# Reading an antibody interface on a STAS domain

A tyrosine on one of the target's helices lay where the two chains of an antibody Fv met, touched by loops from both. The target was an anti-sigma-factor antagonist (STAS) domain protein from Piscirickettsiaceae.

Target sequence: MSLTSRVTEDAVNIYVEGNFDIGCYDEFNKALNDNLNTSSKFVIDLSKTTYMDSSALGMMLLLREKLGGQSSKVEFINVNDSVMKILCDAKFDQLFTINP

Starting Fv: VH: EVQLVQSGAEVKKPGESLKISCKGSGYTFTDFFIGWVRQMPGKGLEWMGIIDIRFSYARYSPSFQGQVTISADKSITTAYLQWSSLKASDTAMYYCARLSISPDDGEMYWGQGTLVTVSS VL: DIVMTQTPLSSPVTLGQPASISCRSSQSLLDFFGDNLLSWLQQRPGQPPRLLIYKASTRFSGVPDRFSGSGAGTDFTLKISRVEAEDVGVYYCMQLLSLPFTFGGGTKVEIK

Structure prediction before any mutation:
């Protein structure tokens, strides 16, 4: 399981391989701290993500709030069917842009 | 009122199996994590693992991976810790604790403990 | 794993006098959102642990105000302003930033 980040011209890209769960919190904080002072959008790439838990959902809500709530630019990409169900059950389709 | 009530003390022999329980009440069981902590006699606290109740997904400390199983039954609001084959070194007090799923909410409630004694 | 180091191991204190317990972590416990994910637990003789302080300085509901937490990053302190007989027990710090969660070795507070 790993969480890494990469800054491109257009975005701060966060990649989560395996389980996106409470065990990712330290890596999540490091990735956010490494990308302070960027005004770019955040793209959460879930192409290698097999699972998300309640803590991962909470991490994304905290990120959204930190980045300005309704004005925040956070999106999910490459979302498989099982993770999509998790996101939709949490109403994330109403709060975030989700590009399967 | 949030309560975690654990099953009673156990006296076992090496090689026997055991499943102890932690029943939560006074809150929505699926909205929180349950963690398990070992305290060997006269020693400090050791983190064993945690379960996301909503998704029935457990994570273990490396020292306990493969040594115990953490599980839950949502229908009776109960989490479990179990061994397939007990060792004398498993003699300890075992606590369950309820933790918030939000990292910024550090509130925590503890069960009363279950004493497990394993001896010939 | 994040190593948590507590000092002292034992703190004999005269009733009504202050006690101070130190906890150091092997890496910063400060998260991006400004919280230090450090908790203090009390375990009275023969009882389960109970939460005293979370996020380094936030007192849990029902905990007397003689308990206070301070510190940031890697260095944290629990203070008991006036030790009472009921404060006898072992105190643990615990980090909640990174799995596995880890505890300090404990500090025994006792009346001398």
């Amino acid at each position: 399981m790993s969480l890494t980040s990469r800054v491109t011209e257009d975005a701060v890209n966060i990649y989560v391989e395996g389980n996106f769960d409470i065990g990712c919190y330290d890596e999540f904080n490091k990735a956010l701290n490494d990308n302070l002072n960027t005004s770019s959008k955040f793209v959460i790439d879930l192409s290698k993500t097999t699972y998300m838990d309640s803590s991962a959902l909470g991490m994304m809500l905290l990120l959204r709030e930190k980045l300005g709530g309704q004005s925040s630019k956070v999106e999910f990409i490459n979302v498989n069917d099982s993770v999509m169900k998790i996101l939709c059950d949490a109403k994330f389709d109403q709060l975030f842009t989700i590009n399967p | 009122e949030v309560q975690l009530v654990q099953s009673g003390a156990e006296v076992k022999k090496p090689g026997e199996s055991l499943k102890i329980s932690c029943k939560g009440s006074g809150y929505t069981f699926t909205d929180f994590f349950i963690g398990w902590v070992r305290q060997m006699p006269g020693k400090g606290l050791e983190w064993m693992g945690i379960i996301d109740i909503r998704f029935s997904y457990a994570r273990y400390s490396p020292s306990f991976q493969g040594q115990v199983t953490i599980s839950a039954d949502k229908s009776i609001t109960t989490a479990y810790l179990q061994w397939s084959s007990l060792k004398a070194s498993d003699t300890a007090m075992y606590y369950c604790a309820r933790l918030s799923i939000s990292p910024d909410d550090g509130e925590m409630y503890w069960g009363q403990g279950t004493l497990v004694t394993v001896s010939s | 794993d994040i190593v948590m180091t507590q000092t002292p191991l034992s703190s004999p204190v005269t009733l009504g006098q202050p006690a101070s317990i130190s906890c150091r972590s092997s890496q910063s416990l400060l998260d991006f959102f400004g919280d230090n994910l450090l908790s203090w637990l009390q375990q009275r003789p023969g009882q389960p642990p109970r939460l005293l302080i979370y996020k380094a300085s936030t007192r849990f509901s029902g905990v007397p105000d003689r308990f206070s937490g301070s510190g940031a990053g890697t260095d944290f302190t629990l203070k008991i302003s006036r030790v009472e007989a009921e404060d006898v027990g072992v105190y643990y710090c615990m980090q909640l930033l990174s799995l596995p969660f880890t505890f300090g070795g404990g500090t025994k507070v006792e009346i001398k």

That tyrosine was target Y25. On one side of it, two phenylalanines from light CDR-L1 lay against the target helices bearing F28 and L62. On the other, heavy CDR-H2 met the target loops bearing D21, Y51 and D53.

All structures and outcomes here were computed, and none was checked by experiment. Antibody residues are marked heavy or light and numbered sequentially along each chain. Each mutant was compared with its parent, the best design up to that point.

## 1. Heavy I101P

The takeaway for heavy I101P was that predicted binding improved. The isoleucine in CDR-H3 had touched target S54, whereas the proline reached both S54 and S55. Proline restricts the backbone, so it may have held the loop in a shape suited to these small side chains. This mutant became the parent.

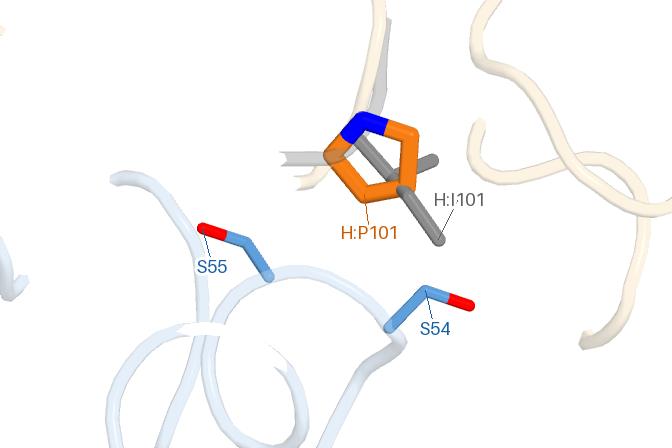
Heavy I101P beside target S54 and S55, with the old side chain gray, the new one orange and target residues blue. In every panel, a dashed line is a polar contact in that particular model; the description keeps to bonds found in a majority of the models.

## 2. Heavy P103L

In this binder, heavy P103L sharply reduced predicted binding. This CDR-H3 proline had rested against target Y25 and L62. The mutant could not be placed reliably on the target, leaving no new contacts to interpret. Since leucine is also nonpolar, proline's shape or rigidity probably mattered.

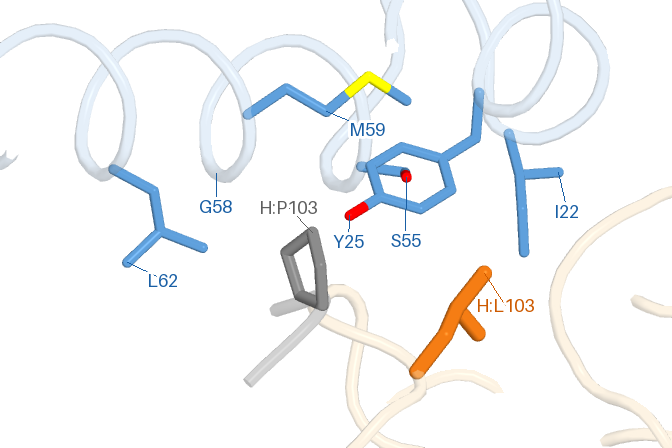
Heavy P103L overlaid on the parent's pose, near target Y25, G58, M59 and L62.

## 3. Heavy D52Y

Heavy D52Y was expected to weaken binding greatly. The CDR-H2 aspartate sat close to the like charge of target D53, but it also hydrogen-bonded to the backbone and side chain of target S54. With tyrosine, no dependable binding geometry emerged. A large ring probably could not reproduce those short-range bonds, whatever repulsion it relieved.

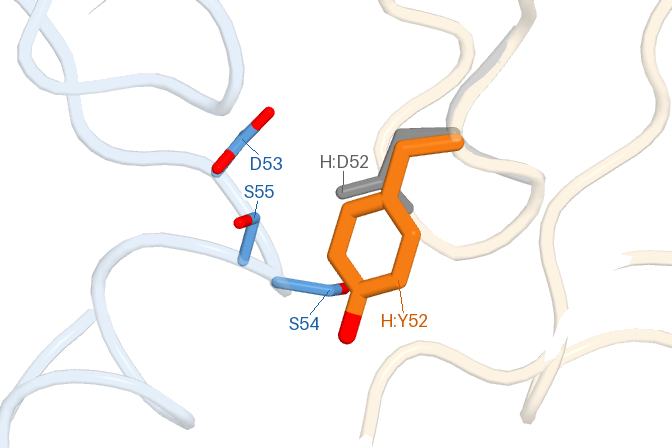
Heavy D52Y overlaid on the parent's pose, near target D53, S54 and S55.

## 4. Heavy D104N

The verdict on heavy D104N was improved predicted binding. Both side chains lay against target L62 from CDR-H3, so the contacts alone did not explain the gain. Asparagine has nearly the same shape without the charge, which may have made it less costly to shield from water beside a leucine. The mutation joined heavy I101P in the parent.

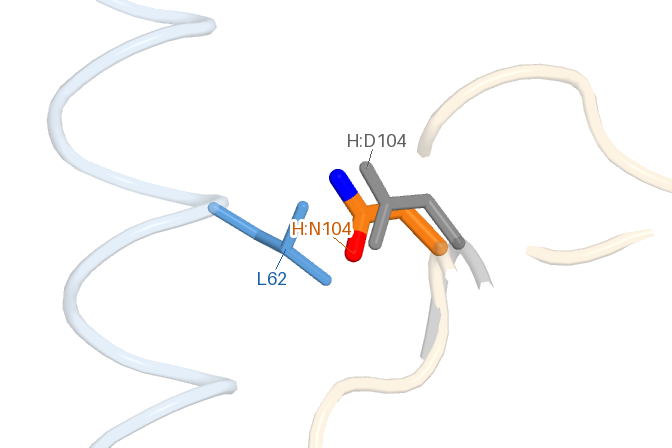
Heavy D104N beside target L62.

## 5. Heavy P103V

For heavy P103V, the prediction was that binding deteriorated. In the current parent, the proline touched target Y25, G58 and L62, and valine kept only Y25. Valine is similar in size but lacks the ring that closes onto the backbone, which suggested that compactness alone was insufficient.

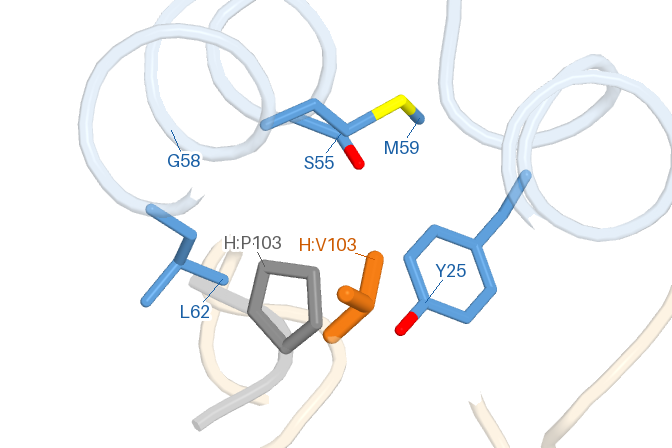
Heavy P103V among target Y25, G58, M59 and L62.

## 6. Heavy Y57T

In this Fv, heavy Y57T made little difference to modelled binding. The CDR-H2 tyrosine had hydrogen-bonded to target N19 and D21 and leaned on target Y51. Threonine retained only the Y51 contact. The lost bonds may have been worth little because water could replace them. The parent kept its tyrosine.

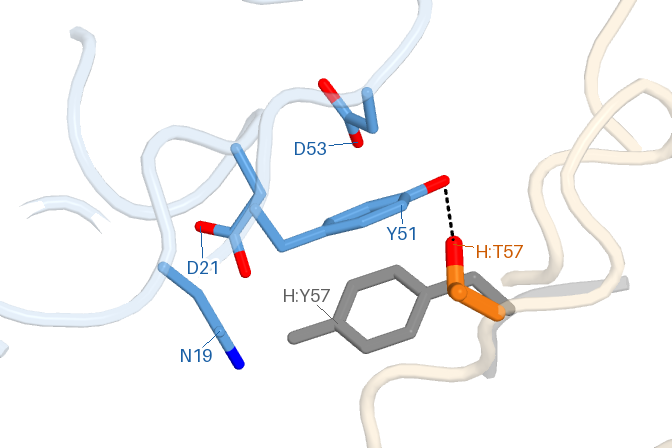
Heavy Y57T with target N19, D21, Y51 and D53.

## 7. Heavy R59D

Heavy R59D was predicted to weaken binding severely. The CDR-H2 arginine had formed a salt bridge with target D21, and aspartate put a negative charge beside that same carboxylate. Turning attraction into repulsion was the likely cause, although this mutant could not separate the cost of one from the other.

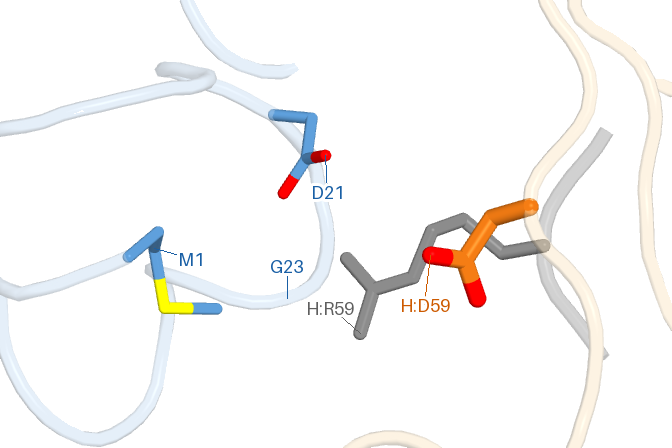
Heavy R59D with target M1, D21 and G23.

## 8. Light D31H

The computed verdict on light D31H was reduced binding. The CDR-L1 aspartate had hydrogen-bonded to target Y25, whereas histidine lay against target N29.

Neighbours shifted too. The backbone bond from heavy P101 switched from target S55 to Y25, light L30 gained one to target N29, and light F32 left target N33 and took over target F28 from light F33. These new contacts apparently did not make up for the original arrangement.

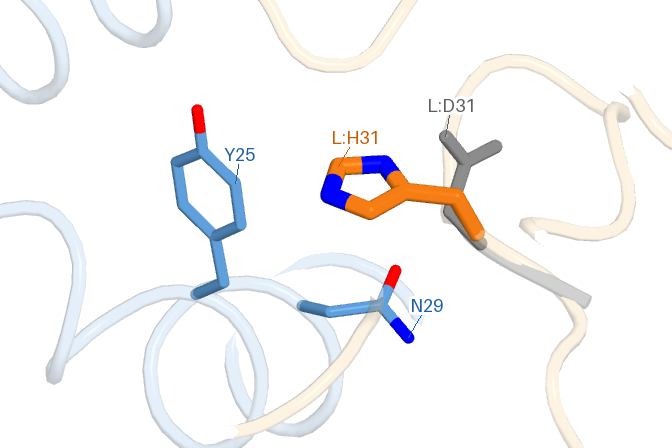
Light D31H beside target Y25 and N29.

## 9. Light F32D

The takeaway for light F32D was a steep fall in predicted binding. The CDR-L1 phenylalanine had spread across target N29, L32, N33, L36 and K66, with its backbone bonded to N29. The mutant gave no trustworthy complex. A small, charged side chain was presumably a poor cover for a patch containing two leucines.

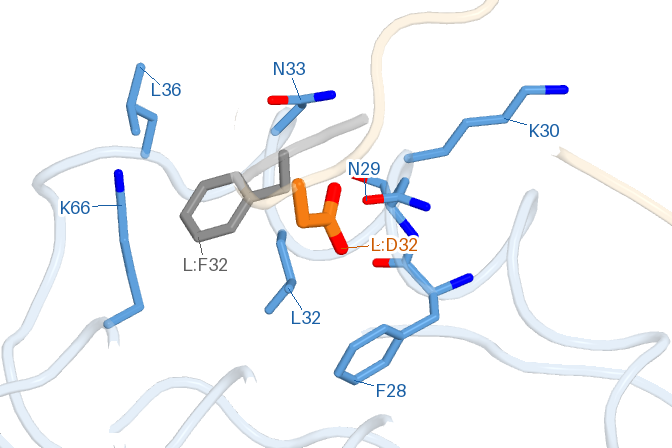
Light F32D overlaid on the parent's pose, near target N29, L32, N33, L36 and K66.

## 10. Heavy P103Y

In this binder, heavy P103Y lowered predicted binding. Tyrosine kept the contact with target Y25 and reached target I22, even hydrogen-bonding to its backbone. However, it gave up target G58 and L62, and heavy P101 lost its backbone bond to target S55. The added bond seemed to come at the expense of the loop's overall fit.

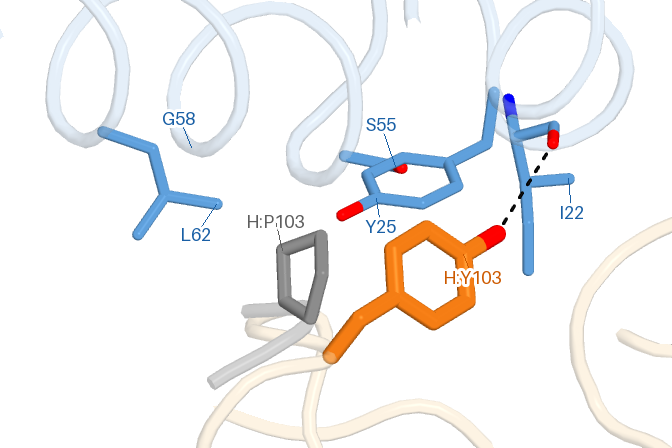
Heavy P103Y among target I22, Y25, S55, G58 and L62.

## 11. Heavy P103K

Heavy P103K was expected to weaken binding. Of proline's partners, lysine retained only target Y25, and the bond from heavy P101 to target S55 again disappeared. CDR-L1 also rearranged, with light F32 gaining target F28 and L62 while losing N33. A flexible side chain in place of the ring may have changed how both loops were seated.

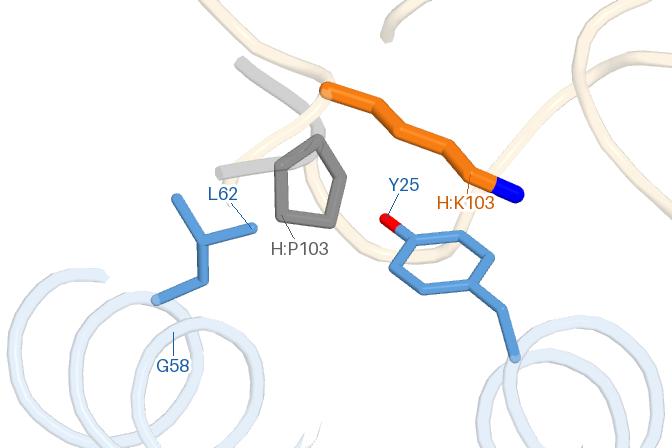
Heavy P103K with target Y25, G58 and L62.

## 12. Heavy D52T

The verdict on heavy D52T was much weaker predicted binding. Aspartate had hydrogen-bonded to target S54, while the threonine mutant found no convincing placement. Because a small polar residue fared as poorly as tyrosine, bulk could not be the whole explanation. Both results pointed to a need for the carboxylate's hydrogen bonds.

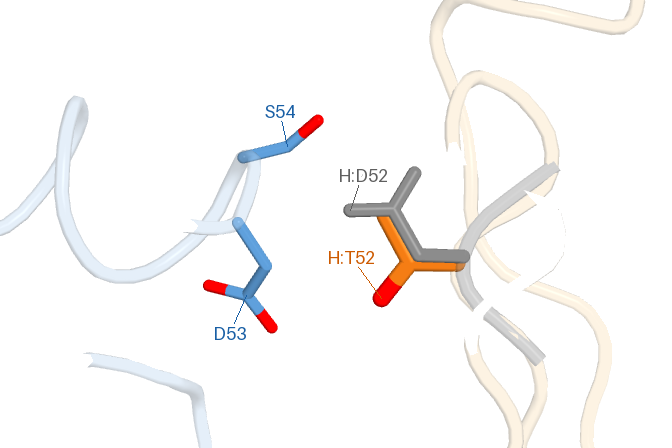
Heavy D52T overlaid on the parent's pose, near target D53 and S54.

## 13. Heavy P103M

With heavy P103M, predicted binding deteriorated badly. Proline had fitted against target Y25, G58 and L62, but the methionine complex was too uncertain to read. Branched, aromatic, charged and flexible nonpolar replacements had now all lost ground, consistent with a loop that depended on proline's backbone constraint.

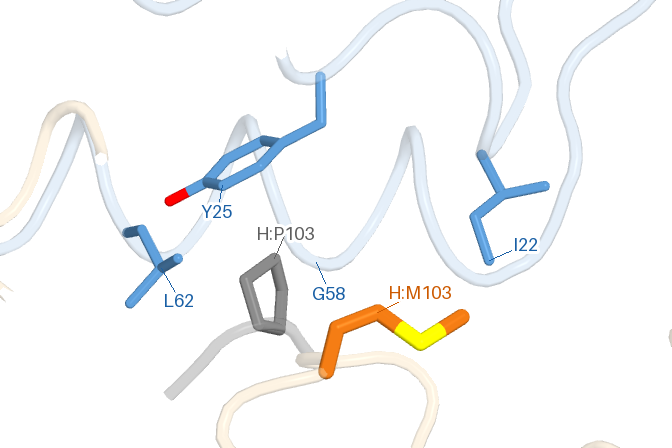
Heavy P103M overlaid on the parent's pose, near target I22, Y25, G58 and L62.

## 14. Heavy Y57R

In this Fv, heavy Y57R left computed binding about the same. Like threonine, arginine touched target Y51 and lost the hydrogen bonds to target N19 and D21. It formed no salt bridge despite the acidic residues nearby, a reminder that opposite charges also need suitable geometry. The mutation was not carried forward.

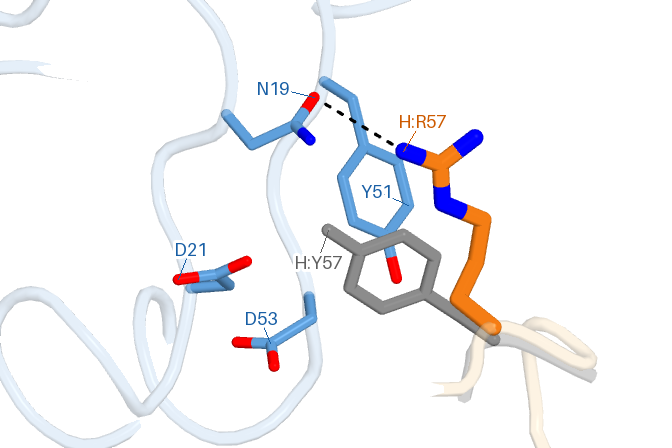
Heavy Y57R with target N19, D21, Y51 and D53.

## 15. Heavy S102L

Heavy S102L was expected to improve binding greatly. The CDR-H3 serine had made no consistent contact, whereas leucine settled against target G58. Glycine has no side chain and can leave a hollow on a helix surface, which leucine plausibly filled.

The gain came even though heavy P103 lost touch with target L62, and light F101 with target I22. This mutant became the parent.

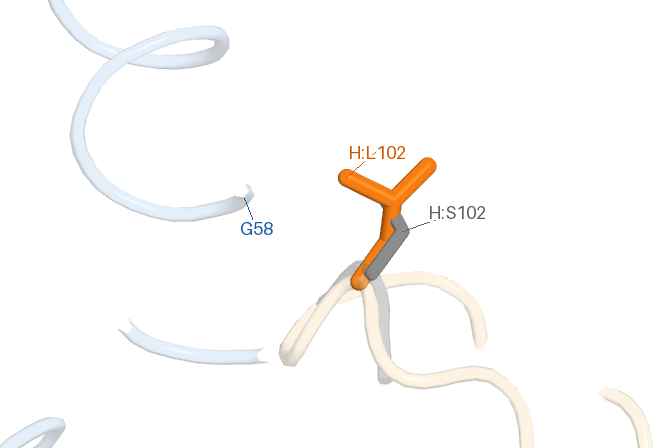
Heavy S102L beside target G58.

## 16. Heavy I50F

The modelled verdict on heavy I50F was greatly reduced binding. Both residues touched target I22 from CDR-H2, but with phenylalanine, heavy F33 lost its packing against target S55 and heavy R59 its packing against target D21. The larger ring may have wedged these neighbours away from their partners.

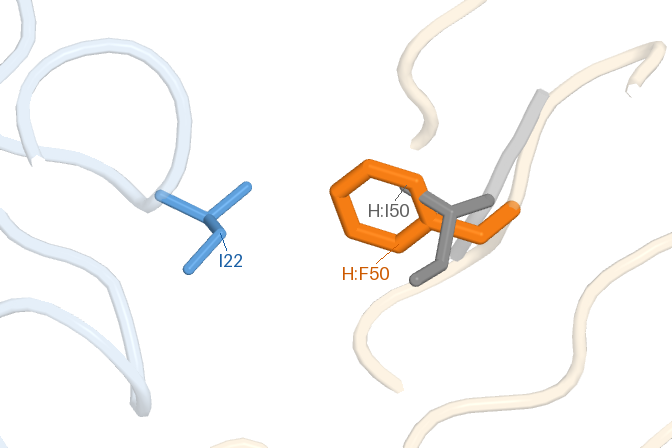
Heavy I50F beside target I22.

## 17. Light F33L

The takeaway for light F33L was that predicted binding held roughly steady. Leucine kept target L62 and K66 but no longer reached Y25, F28 or L63. The adjacent light F32 picked up target Y25 and F28 while giving up packing on N29 and N33, and light L30 gained a backbone bond to target N29. CDR-L1 thus seemed able to compensate. The parent was retained.

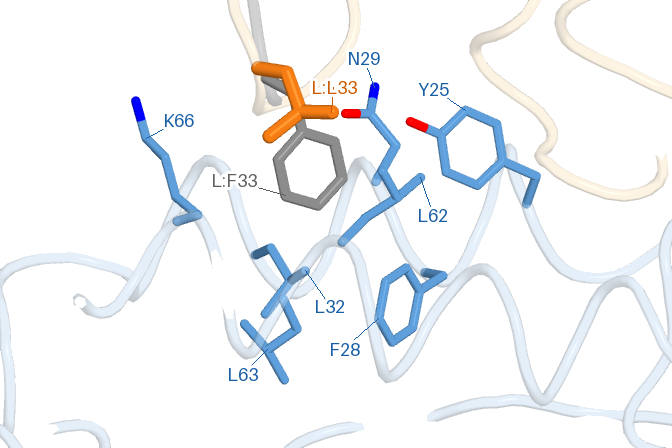
Light F33L among target Y25, F28, L62, L63 and K66.

## What the predictions favored

The best design carried heavy I101P+S102L+D104N, all in CDR-H3, and was predicted to bind far better than the start, with a confidently modelled interface.

Final Fv: VH: EVQLVQSGAEVKKPGESLKISCKGSGYTFTDFFIGWVRQMPGKGLEWMGIIDIRFSYARYSPSFQGQVTISADKSITTAYLQWSSLKASDTAMYYCARLSPLPNDGEMYWGQGTLVTVSS VL: DIVMTQTPLSSPVTLGQPASISCRSSQSLLDFFGDNLLSWLQQRPGQPPRLLIYKASTRFSGVPDRFSGSGAGTDFTLKISRVEAEDVGVYYCMQLLSLPFTFGGGTKVEIK

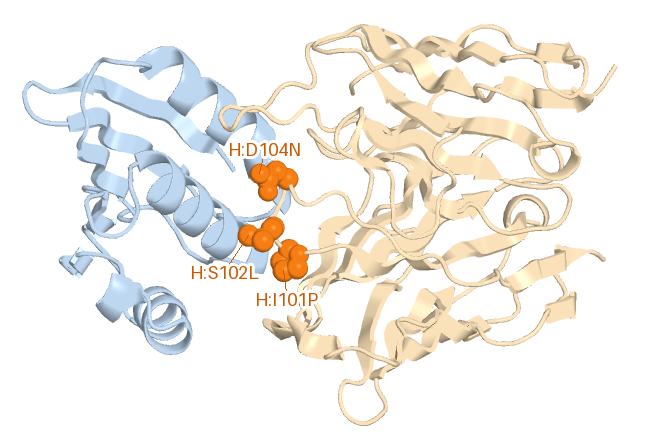
The whole final complex, with the target pale blue, the binder pale orange and side chains that differ from the start as orange spheres.

Along the target helix from S54 to L62, the predictions favored an uncharged, probably well-braced stretch of CDR-H3. That meant proline at heavy 101, leucine at heavy 102 over target G58, proline at heavy 103 against target Y25, and asparagine rather than aspartate at heavy 104.

Elsewhere, they favored specific polar partners: heavy D52 for target S54, heavy R59 for target D21, and light D31 for target Y25. The patch around target L32 and L36 suited a large nonpolar residue at light 32. Heavy 57 tolerated threonine or arginine and light 33 tolerated leucine, so a well-connected side chain was not always an essential one.

The predictions argued against replacing heavy P103 or D52, putting a negative charge at heavy 59 or light 32, and crowding target I22 with an aromatic ring at heavy 50.